Substitutions in a minibinder against flagellar FliJ protein

The target is the flagellar FliJ protein from Actinomycetota.

Target sequence: MNRFVFKLKSVLHHRQKKEDLVKKELAEVKRLYVFEKERLTQLNVRLADSHKALREKQKSAIDATEISVHVKFIERLERQIEVQLSRVASLATEVRKVQERLLEAAKDRKVLEKLEEKQLSEYKLEAERVEQGIIDEIATVRHNRDDGNPLRRDHAEQS

Starting binder sequence: SIKEIIKELIEELRKAPDADADAIMKKYIKRLEKAADGDTAYEVSTVKQVHKYGKKRGLGAKEMAQMLEDFFF

In silico complex, binder last:
């Protein structure tokens, strides 16, 4: 009796492995993206605090050197934020690219899974038809043997 | 709330042509500045920086909306 064999099973396993690798890549890129977003948030908090502190010093401070130091610090912070914003935007794009690759890998895997399911279903139907044919053959032999079967015919003829 | 105003900004940017993006951003930044308190100042700062970055890089309305969605949601 033949067992079901999906001839493309090794290809399906390869596609599953590729999908899993893309899932791992997505998790790594997302982790980095979240981390860099948090860094941007902290820089923005520091910028907001620095602006507030400068306004308070300008109301009461007379020392031009102290004001200049704070302005330079704010300018440096703004440049850092610009770099960080670009980094976060680039990572957001990379996350979307990897998500698209994951969708495509999943689609490729599902095509073969659906084919395997279809072939298995067809195999089961054919195995069932073969089994029914064997059952019908046995019943036919028993019907013919019952007419010539010494036990059954003997009982009917004797009785 | 600040998040609700940002959601409105995103929706308006998604509907708008690129030519209107700068005016829309300025309008909402003024609303955000009026609504903000000490706890939400960083959120307003982030929106301002998206505007500055978008102007510097020539980003359209939909691109700025996507950046805001990415940062806040």
């Amino acid at each position: 009796m033949n067992r079901f064999v999906f001839k493309l099973k090794s290809v399906l396993h390869h596609r599953q492995k590729k999908e899993d690798l893309v899932k791992k890549e997505l998790a790594e890129v997302k982790r980095l993206y979240v981390f860099e977003k948090e860094r941007l948030t902290q820089l923005n908090v520091r910028l907001a605090d620095s602006h507030k502190a400068l306004r308070e010093k300008q109301k009461s401070a007379i020392d031009a050197t102290e004001i200049s130091v704070h302005v330079k610090f704010i300018e440096r912070l703004e440049r850092q934020i610009e770099v960080q914003l670009s980094r976060v935007a680039s990572l957001a794009t990379e996350v979307r690219k990897v998500q698209e690759r994951l969708l495509e890998a999943a689609k490729d895997r599902k095509v073969l899974e659906k084919l395997e399911e279809k072939q298995l279903s067809e195999y089961k139907l054919e195995a069932e038809r073969v089994e029914q044919g064997i059952i019908d053959e046995i019943a036919t032999v028993r019907h013919n043997r019952d007419d010539g079967n010494p036990l059954r015919r003997d009982h009917a003829e004797q009785s | 709330s600040i998040k609700e105003i940002i959601k409105e900004l995103i929706e308006e940017l998604r509907k708008a042509p690129d030519a209107d993006a700068d005016a829309i951003m300025k309008k909402y930044i003024k609303r955000l500045e009026k609504a903000a308190d000490g706890d939400t100042a960083y959120e307003v700062s982030t929106v301002k920086q998206v505007h500055k970055y978008g102007k510097k890089r020539g980003l359209g309305a939909k691109e700025m909306a996507q950046m805001l969605e990415d940062f806040f949601f």

Every structure and effect reported here is computed, not measured.

1. Problem: Is the K56P mutant worth pursuing for binding? Solution: No, it is predicted to bind worse than the starting design, which remains the baseline. Binder Lys56 lies in helix 3, where proline would remove a backbone hydrogen bond donor and could bend the helix. This is only an inference, since neither design can be placed reliably on the target.

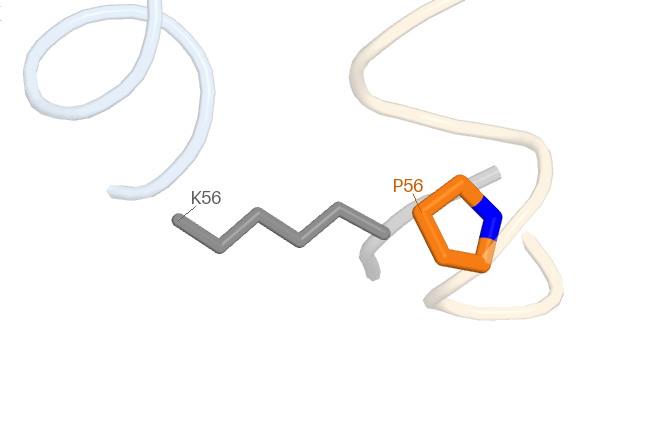
K56P, with the old binder overlaid on the new pose, the old side chain gray and the new one orange; target residues, blue elsewhere, are too distant to be drawn. In every panel, a dashed line is a polar contact in that particular model; some don't hold up in repeat predictions, and the text doesn't count them.

2. Problem: Comment on whether M67V favours or disfavours binding to the target. Solution: It disfavours predicted binding, so the binder keeps Met67 in helix 4. Valine is shorter and branches close to the backbone, which may suit the helix less well. There are no dependable contacts to compare.

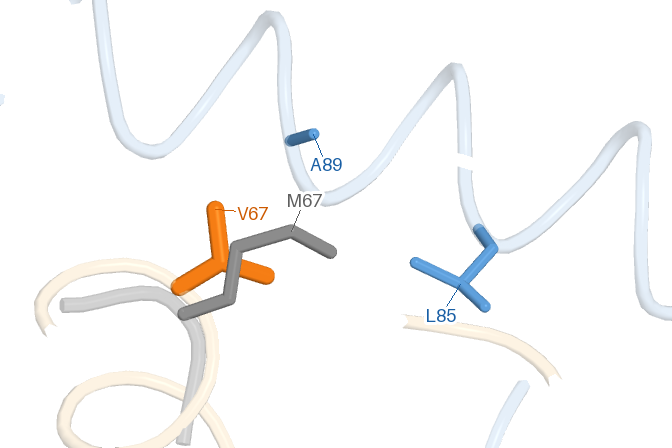
M67V, shown with target Leu85 and Ala89.

3. Problem: Is this binder improved by D70Q? Solution: It appears not; modelled binding worsens, and the baseline stands. The substitution replaces a negative charge in binder helix 4 with a longer, neutral amide. With both poses uncertain, no particular interaction explains the loss.

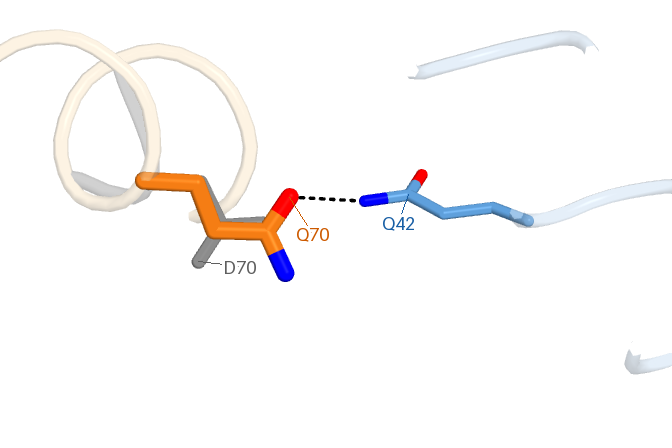
D70Q, with the old binder overlaid on the new pose and target Gln42 drawn.

4. Problem: Would the T46D mutant be a stronger or a weaker candidate for binding the target? Solution: Weaker, the prediction suggests, so binder Thr46 stays. Aspartate brings a charge to helix 3 in place of a hydroxyl and a methyl group. Neither design docks convincingly, which leaves the cause open.

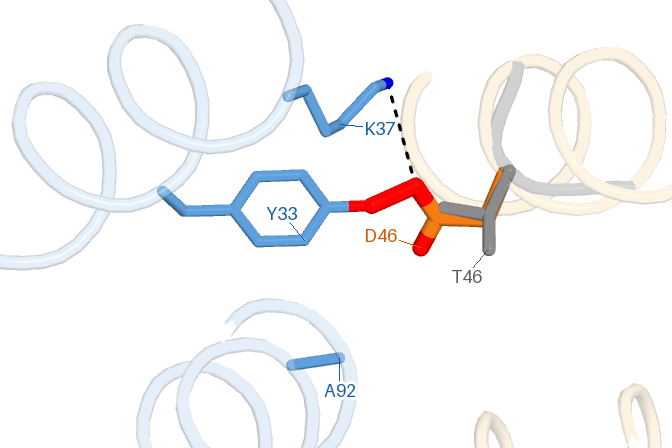
T46D, with the old binder overlaid on the new pose, beside target Tyr33, Lys37 and Ala92.

5. Problem: Is the D70N mutant worth pursuing for binding? Solution: No, it is expected to bind worse and is set aside. Asparagine nearly matches binder Asp70 in shape but is neutral. As with D70Q, the missing charge may matter, although there is no trustworthy pose to confirm it.

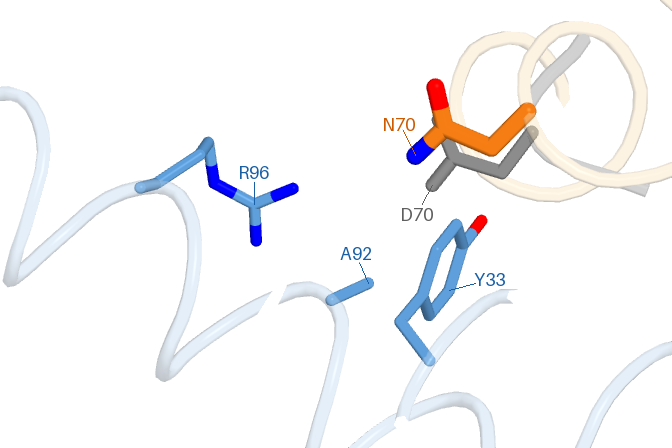
D70N, shown with target Tyr33, Ala92 and Arg96.

6. Problem: Comment on whether Q66M favours or disfavours binding to the target. Solution: It disfavours computed binding, and binder Gln66 is retained. Methionine replaces a polar amide in helix 4 with a nonpolar thioether. The binder's placement is too uncertain to show why that hurts.

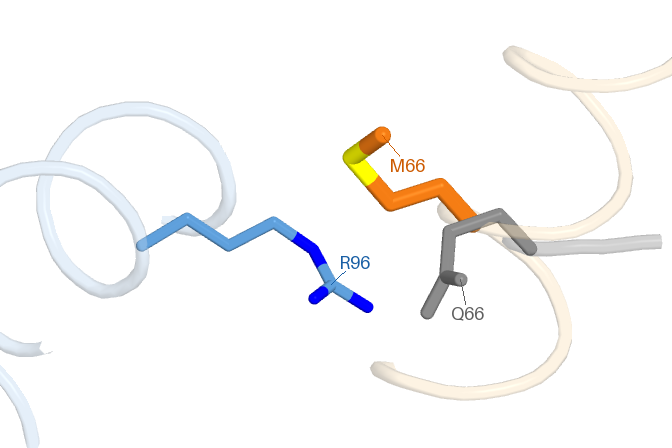
Q66M, shown with target Arg96.

7. Problem: Is this binder improved by S45D? Solution: It appears not; predicted binding worsens, and the binder keeps Ser45 in helix 3. A carboxylate is harder to strip of water than a small hydroxyl, but without a settled pose that is only a possible explanation.

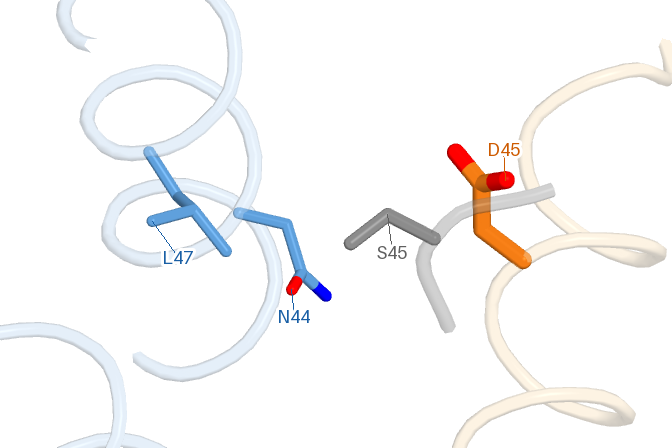
S45D, shown with target Asn44 and Leu47.

8. Problem: Would the Q49G mutant be a stronger or a weaker candidate for binding the target? Solution: Weaker, as modelled, so the baseline is unchanged. Glycine removes the side chain of binder Gln49 and may loosen helix 3. No reliable contacts are available to separate these effects.

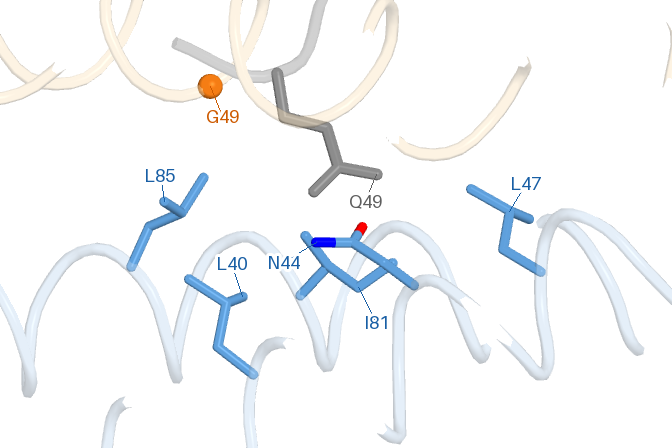
Q49G, shown with target Leu40, Asn44, Leu47, Ile81 and Leu85.

9. Problem: Is the Q49E mutant worth pursuing for binding? Solution: No, it is predicted to bind worse and is dropped. Glutamate keeps the length of binder Gln49 while adding a charge, so length alone seems insufficient here. The pose is again unresolved.

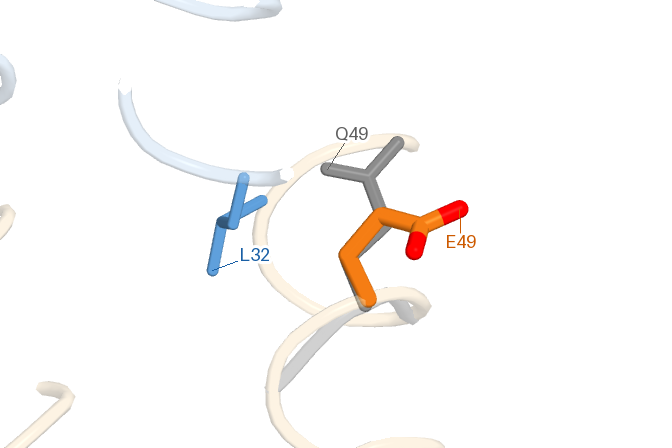
Q49E, with the old binder overlaid on the new pose and target Leu32 drawn.

10. Problem: Comment on whether Q49N favours or disfavours binding to the target. Solution: It disfavours modelled binding, so binder Gln49 stays. Asparagine keeps the amide but is one carbon shorter. Together, the glycine, glutamate and asparagine mutants suggest that both reach and neutrality matter, though none gives a dependable pose.

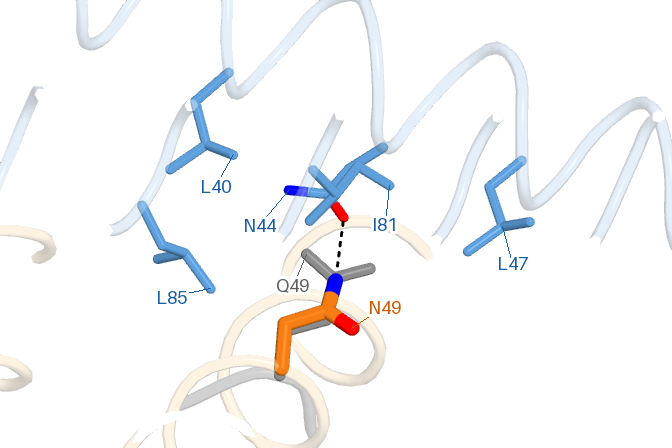
Q49N, shown with target Leu40, Asn44, Leu47, Ile81 and Leu85.

11. Problem: Is this binder improved by D70E? Solution: It appears not; computed binding worsens, and binder Asp70 remains. Glutamate preserves the charge, so charge alone cannot explain the results at this position. Aspartate's short reach may matter as well, an inference the uncertain poses cannot test.

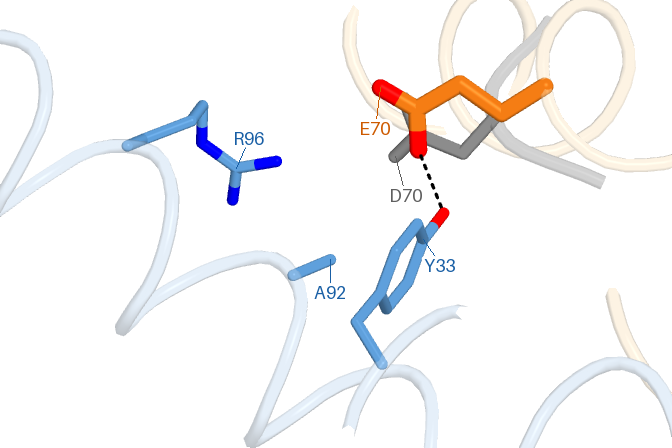
D70E, shown with target Tyr33, Ala92 and Arg96.

12. Problem: Would the A41G mutant be a stronger or a weaker candidate for binding the target? Solution: Neither; it seems about equivalent in the prediction, and the baseline keeps Ala41. The baseline has no reliable pose, and the mutant's Gly41, in helix 3, makes no consistent contact with the target. The lost methyl group probably contributes little to the interface.

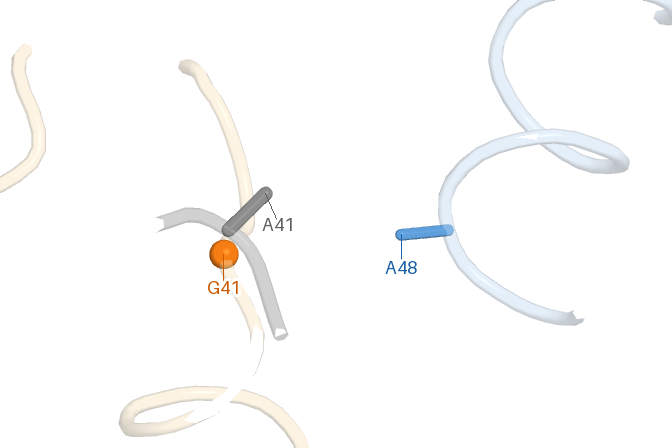
A41G, shown with target Ala48.

13. Problem: Is the Q66D mutant worth pursuing for binding? Solution: No, it is expected to bind worse, so the starting design is still the baseline. Binder Gln66 gives way to a shorter, charged side chain. Neither design has contacts firm enough to explain the result.

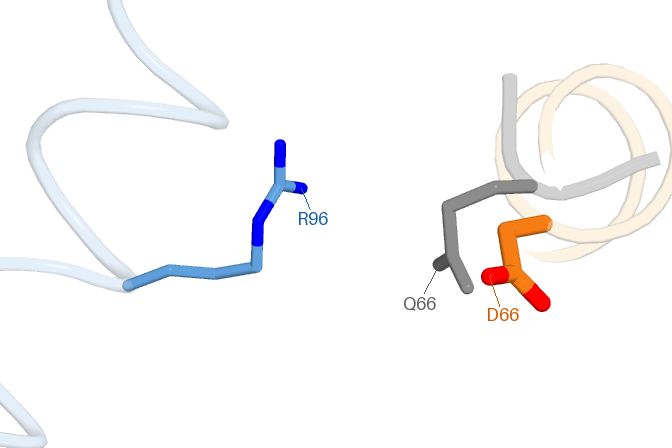
Q66D, shown with target Arg96.

14. Problem: Comment on whether Y53F favours or disfavours binding to the target. Solution: It favours predicted binding, and this mutant becomes the baseline. With Tyr53 in helix 3, the binder has no well-defined place on the target. With Phe53 it does, and the ring rests against target Glu82, Leu85 and Ser86. The only chemical change is the loss of a hydroxyl group. A plausible reading is that a wholly nonpolar ring can settle onto the leucine and the carbon atoms of its neighbours without the cost of burying a polar group.

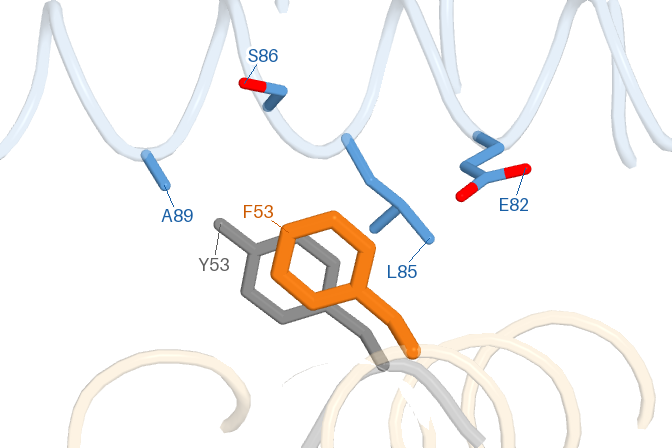
Y53F, shown with target Glu82, Leu85, Ser86 and Ala89.

15. Problem: Is this binder, now carrying Phe53, improved by Q66D? Solution: It appears not; modelled binding worsens sharply, and the Y53F baseline stands. In that baseline, binder Gln66 lies against target Arg96. With Asp66, the binder as a whole can no longer be placed reliably. An acid near an arginine looks attractive, yet this substitution loses in both backgrounds. Aspartate may be too short to keep the contact, or may weaken helix 4. Since methionine also loses in the starting design, glutamine's combination of length and polarity may be what suits this position.

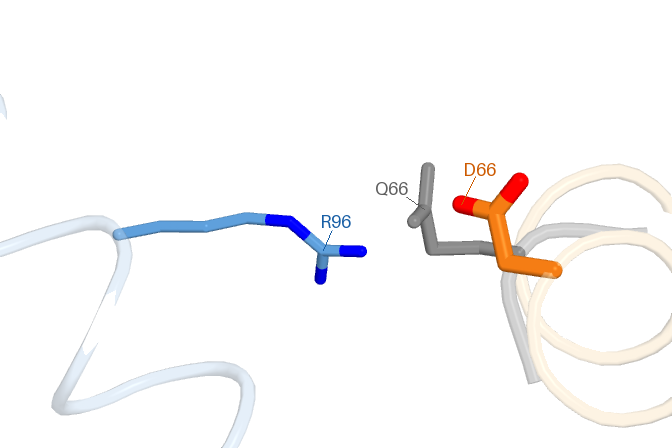
Q66D, with target Arg96 drawn alongside.

16. Problem: Would the Y42W mutant be a stronger or a weaker candidate for binding the target? Solution: Much stronger, the prediction suggests, and Y42W joins Y53F in the baseline. Binder Tyr42, in helix 3, lies against target Thr41, Asn44 and Val45, and Trp42 covers the same residues. The new contacts appear elsewhere: binder Gln49 meets target Leu47, binder Arg57 forms a salt bridge with target Glu82, and binder Phe71 leans on target Lys37. The broader indole ring may fit its patch more fully and seat the whole binder better, which would account for gains as far away as helix 4.

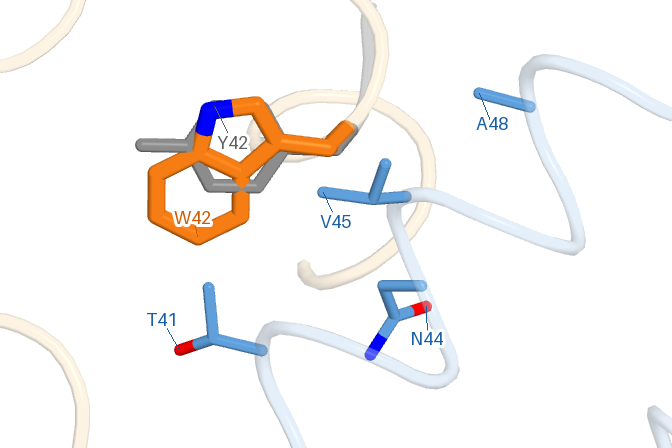
Y42W, shown with target Thr41, Asn44, Val45 and Ala48.

17. Problem: Is the F71V mutant worth pursuing for binding? Solution: Yes, it is predicted to bind better, and the substitution is added to the baseline. Binder Phe71, in helix 4, touches target Lys37, Leu40 and Thr41, whereas Val71 keeps only Leu40. A backbone hydrogen bond between binder Asp70 and target Lys37 also disappears, while binder Ser45 now fits against target Asn44. The smaller hydrophobic side chain may satisfy the leucine while letting helix 3 settle closer. A residue can thus touch less of the target and still give a better modelled interface.

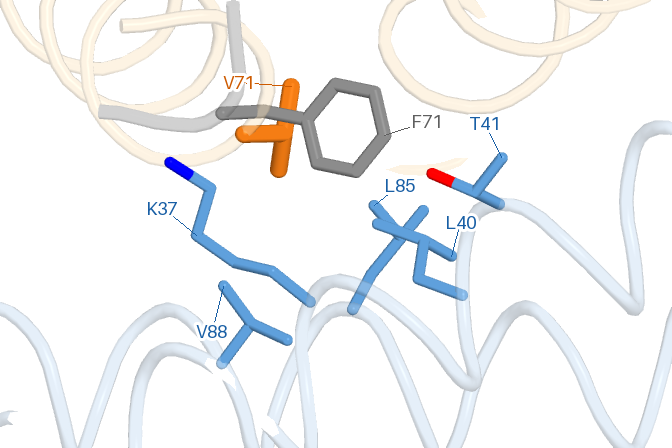
F71V, shown with target Lys37, Leu40, Thr41, Leu85 and Val88.

18. Problem: Comment on whether S45A favours or disfavours binding to the target. Solution: It does neither; computed binding is about the same, and the baseline keeps Ser45. This helix 3 serine sits against target Asn44 and hydrogen bonds to it, whereas Ala45 only grazes target Asn44, Leu47 and Ala48. Next door, binder Thr46 gains packing against target Asn44 but loses a backbone hydrogen bond with it. The serine's hydrogen bond seems dispensable, perhaps because the new packing and alanine's preference for helices offset the losses.

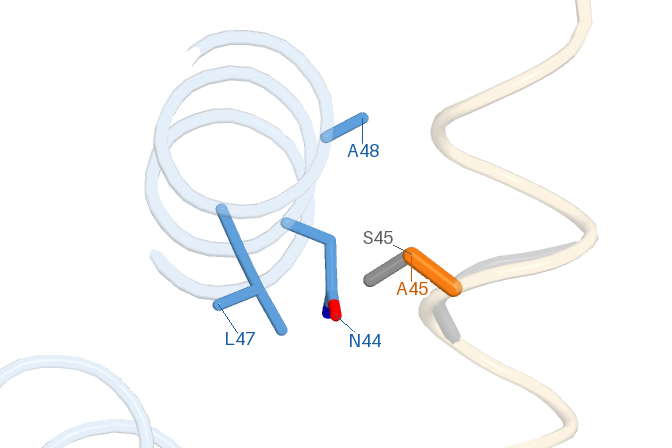
S45A, shown with target Asn44, Leu47 and Ala48.

The best design overall carries Y42W, Y53F and F71V. It is predicted to bind far better than the starting design, and its interface is modelled with confidence.

Final binder sequence: SIKEIIKELIEELRKAPDADADAIMKKYIKRLEKAADGDTAWEVSTVKQVHKFGKKRGLGAKEMAQMLEDVFF

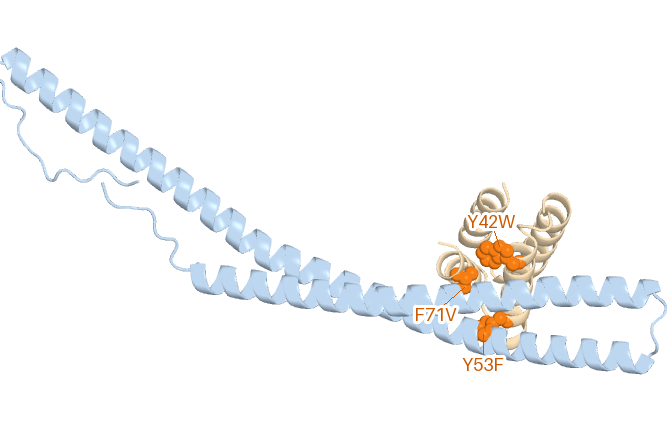
The whole final complex, with the target pale blue, the binder pale orange, and the side chains from Y42W, Y53F and F71V as orange spheres.

On this helical face of FliJ, the predictions favour nonpolar side chains of well-matched size on binder helices 3 and 4. They prefer a large aromatic, Trp42, against target Thr41, Asn44 and Val45; a ring without a hydroxyl, Phe53, against target Glu82, Leu85 and Ser86; and a compact Val71 against target Leu40. Binder Gln49 adds packing against target Leu47 and Ile81, as does the untested binder Val50 against target Leu85.

Polar contacts complete the modelled interface. Binder Ser45 and Thr46 hydrogen bond to target Asn44, although alanine serves about as well at position 45. Binder Lys52 pairs with target Glu78, and binder Lys56 and Arg57 with target Glu82, suggesting that positive charge suits that end of helix 3. In helix 4, binder Gln66 rests against target Arg96, while binder Asp70 forms a salt bridge with that arginine and also contacts target Tyr33 and Ala92.

The predictions argue against aspartate at binder positions 45, 46 and especially 66, proline at 56, methionine at 66 and valine at 67. They also disfavour shortening Gln49 or making it acidic, and lengthening or neutralising Asp70. Apart from Q66D, these cautions rest only on designs with uncertain poses, so they may not all carry over to the final interface.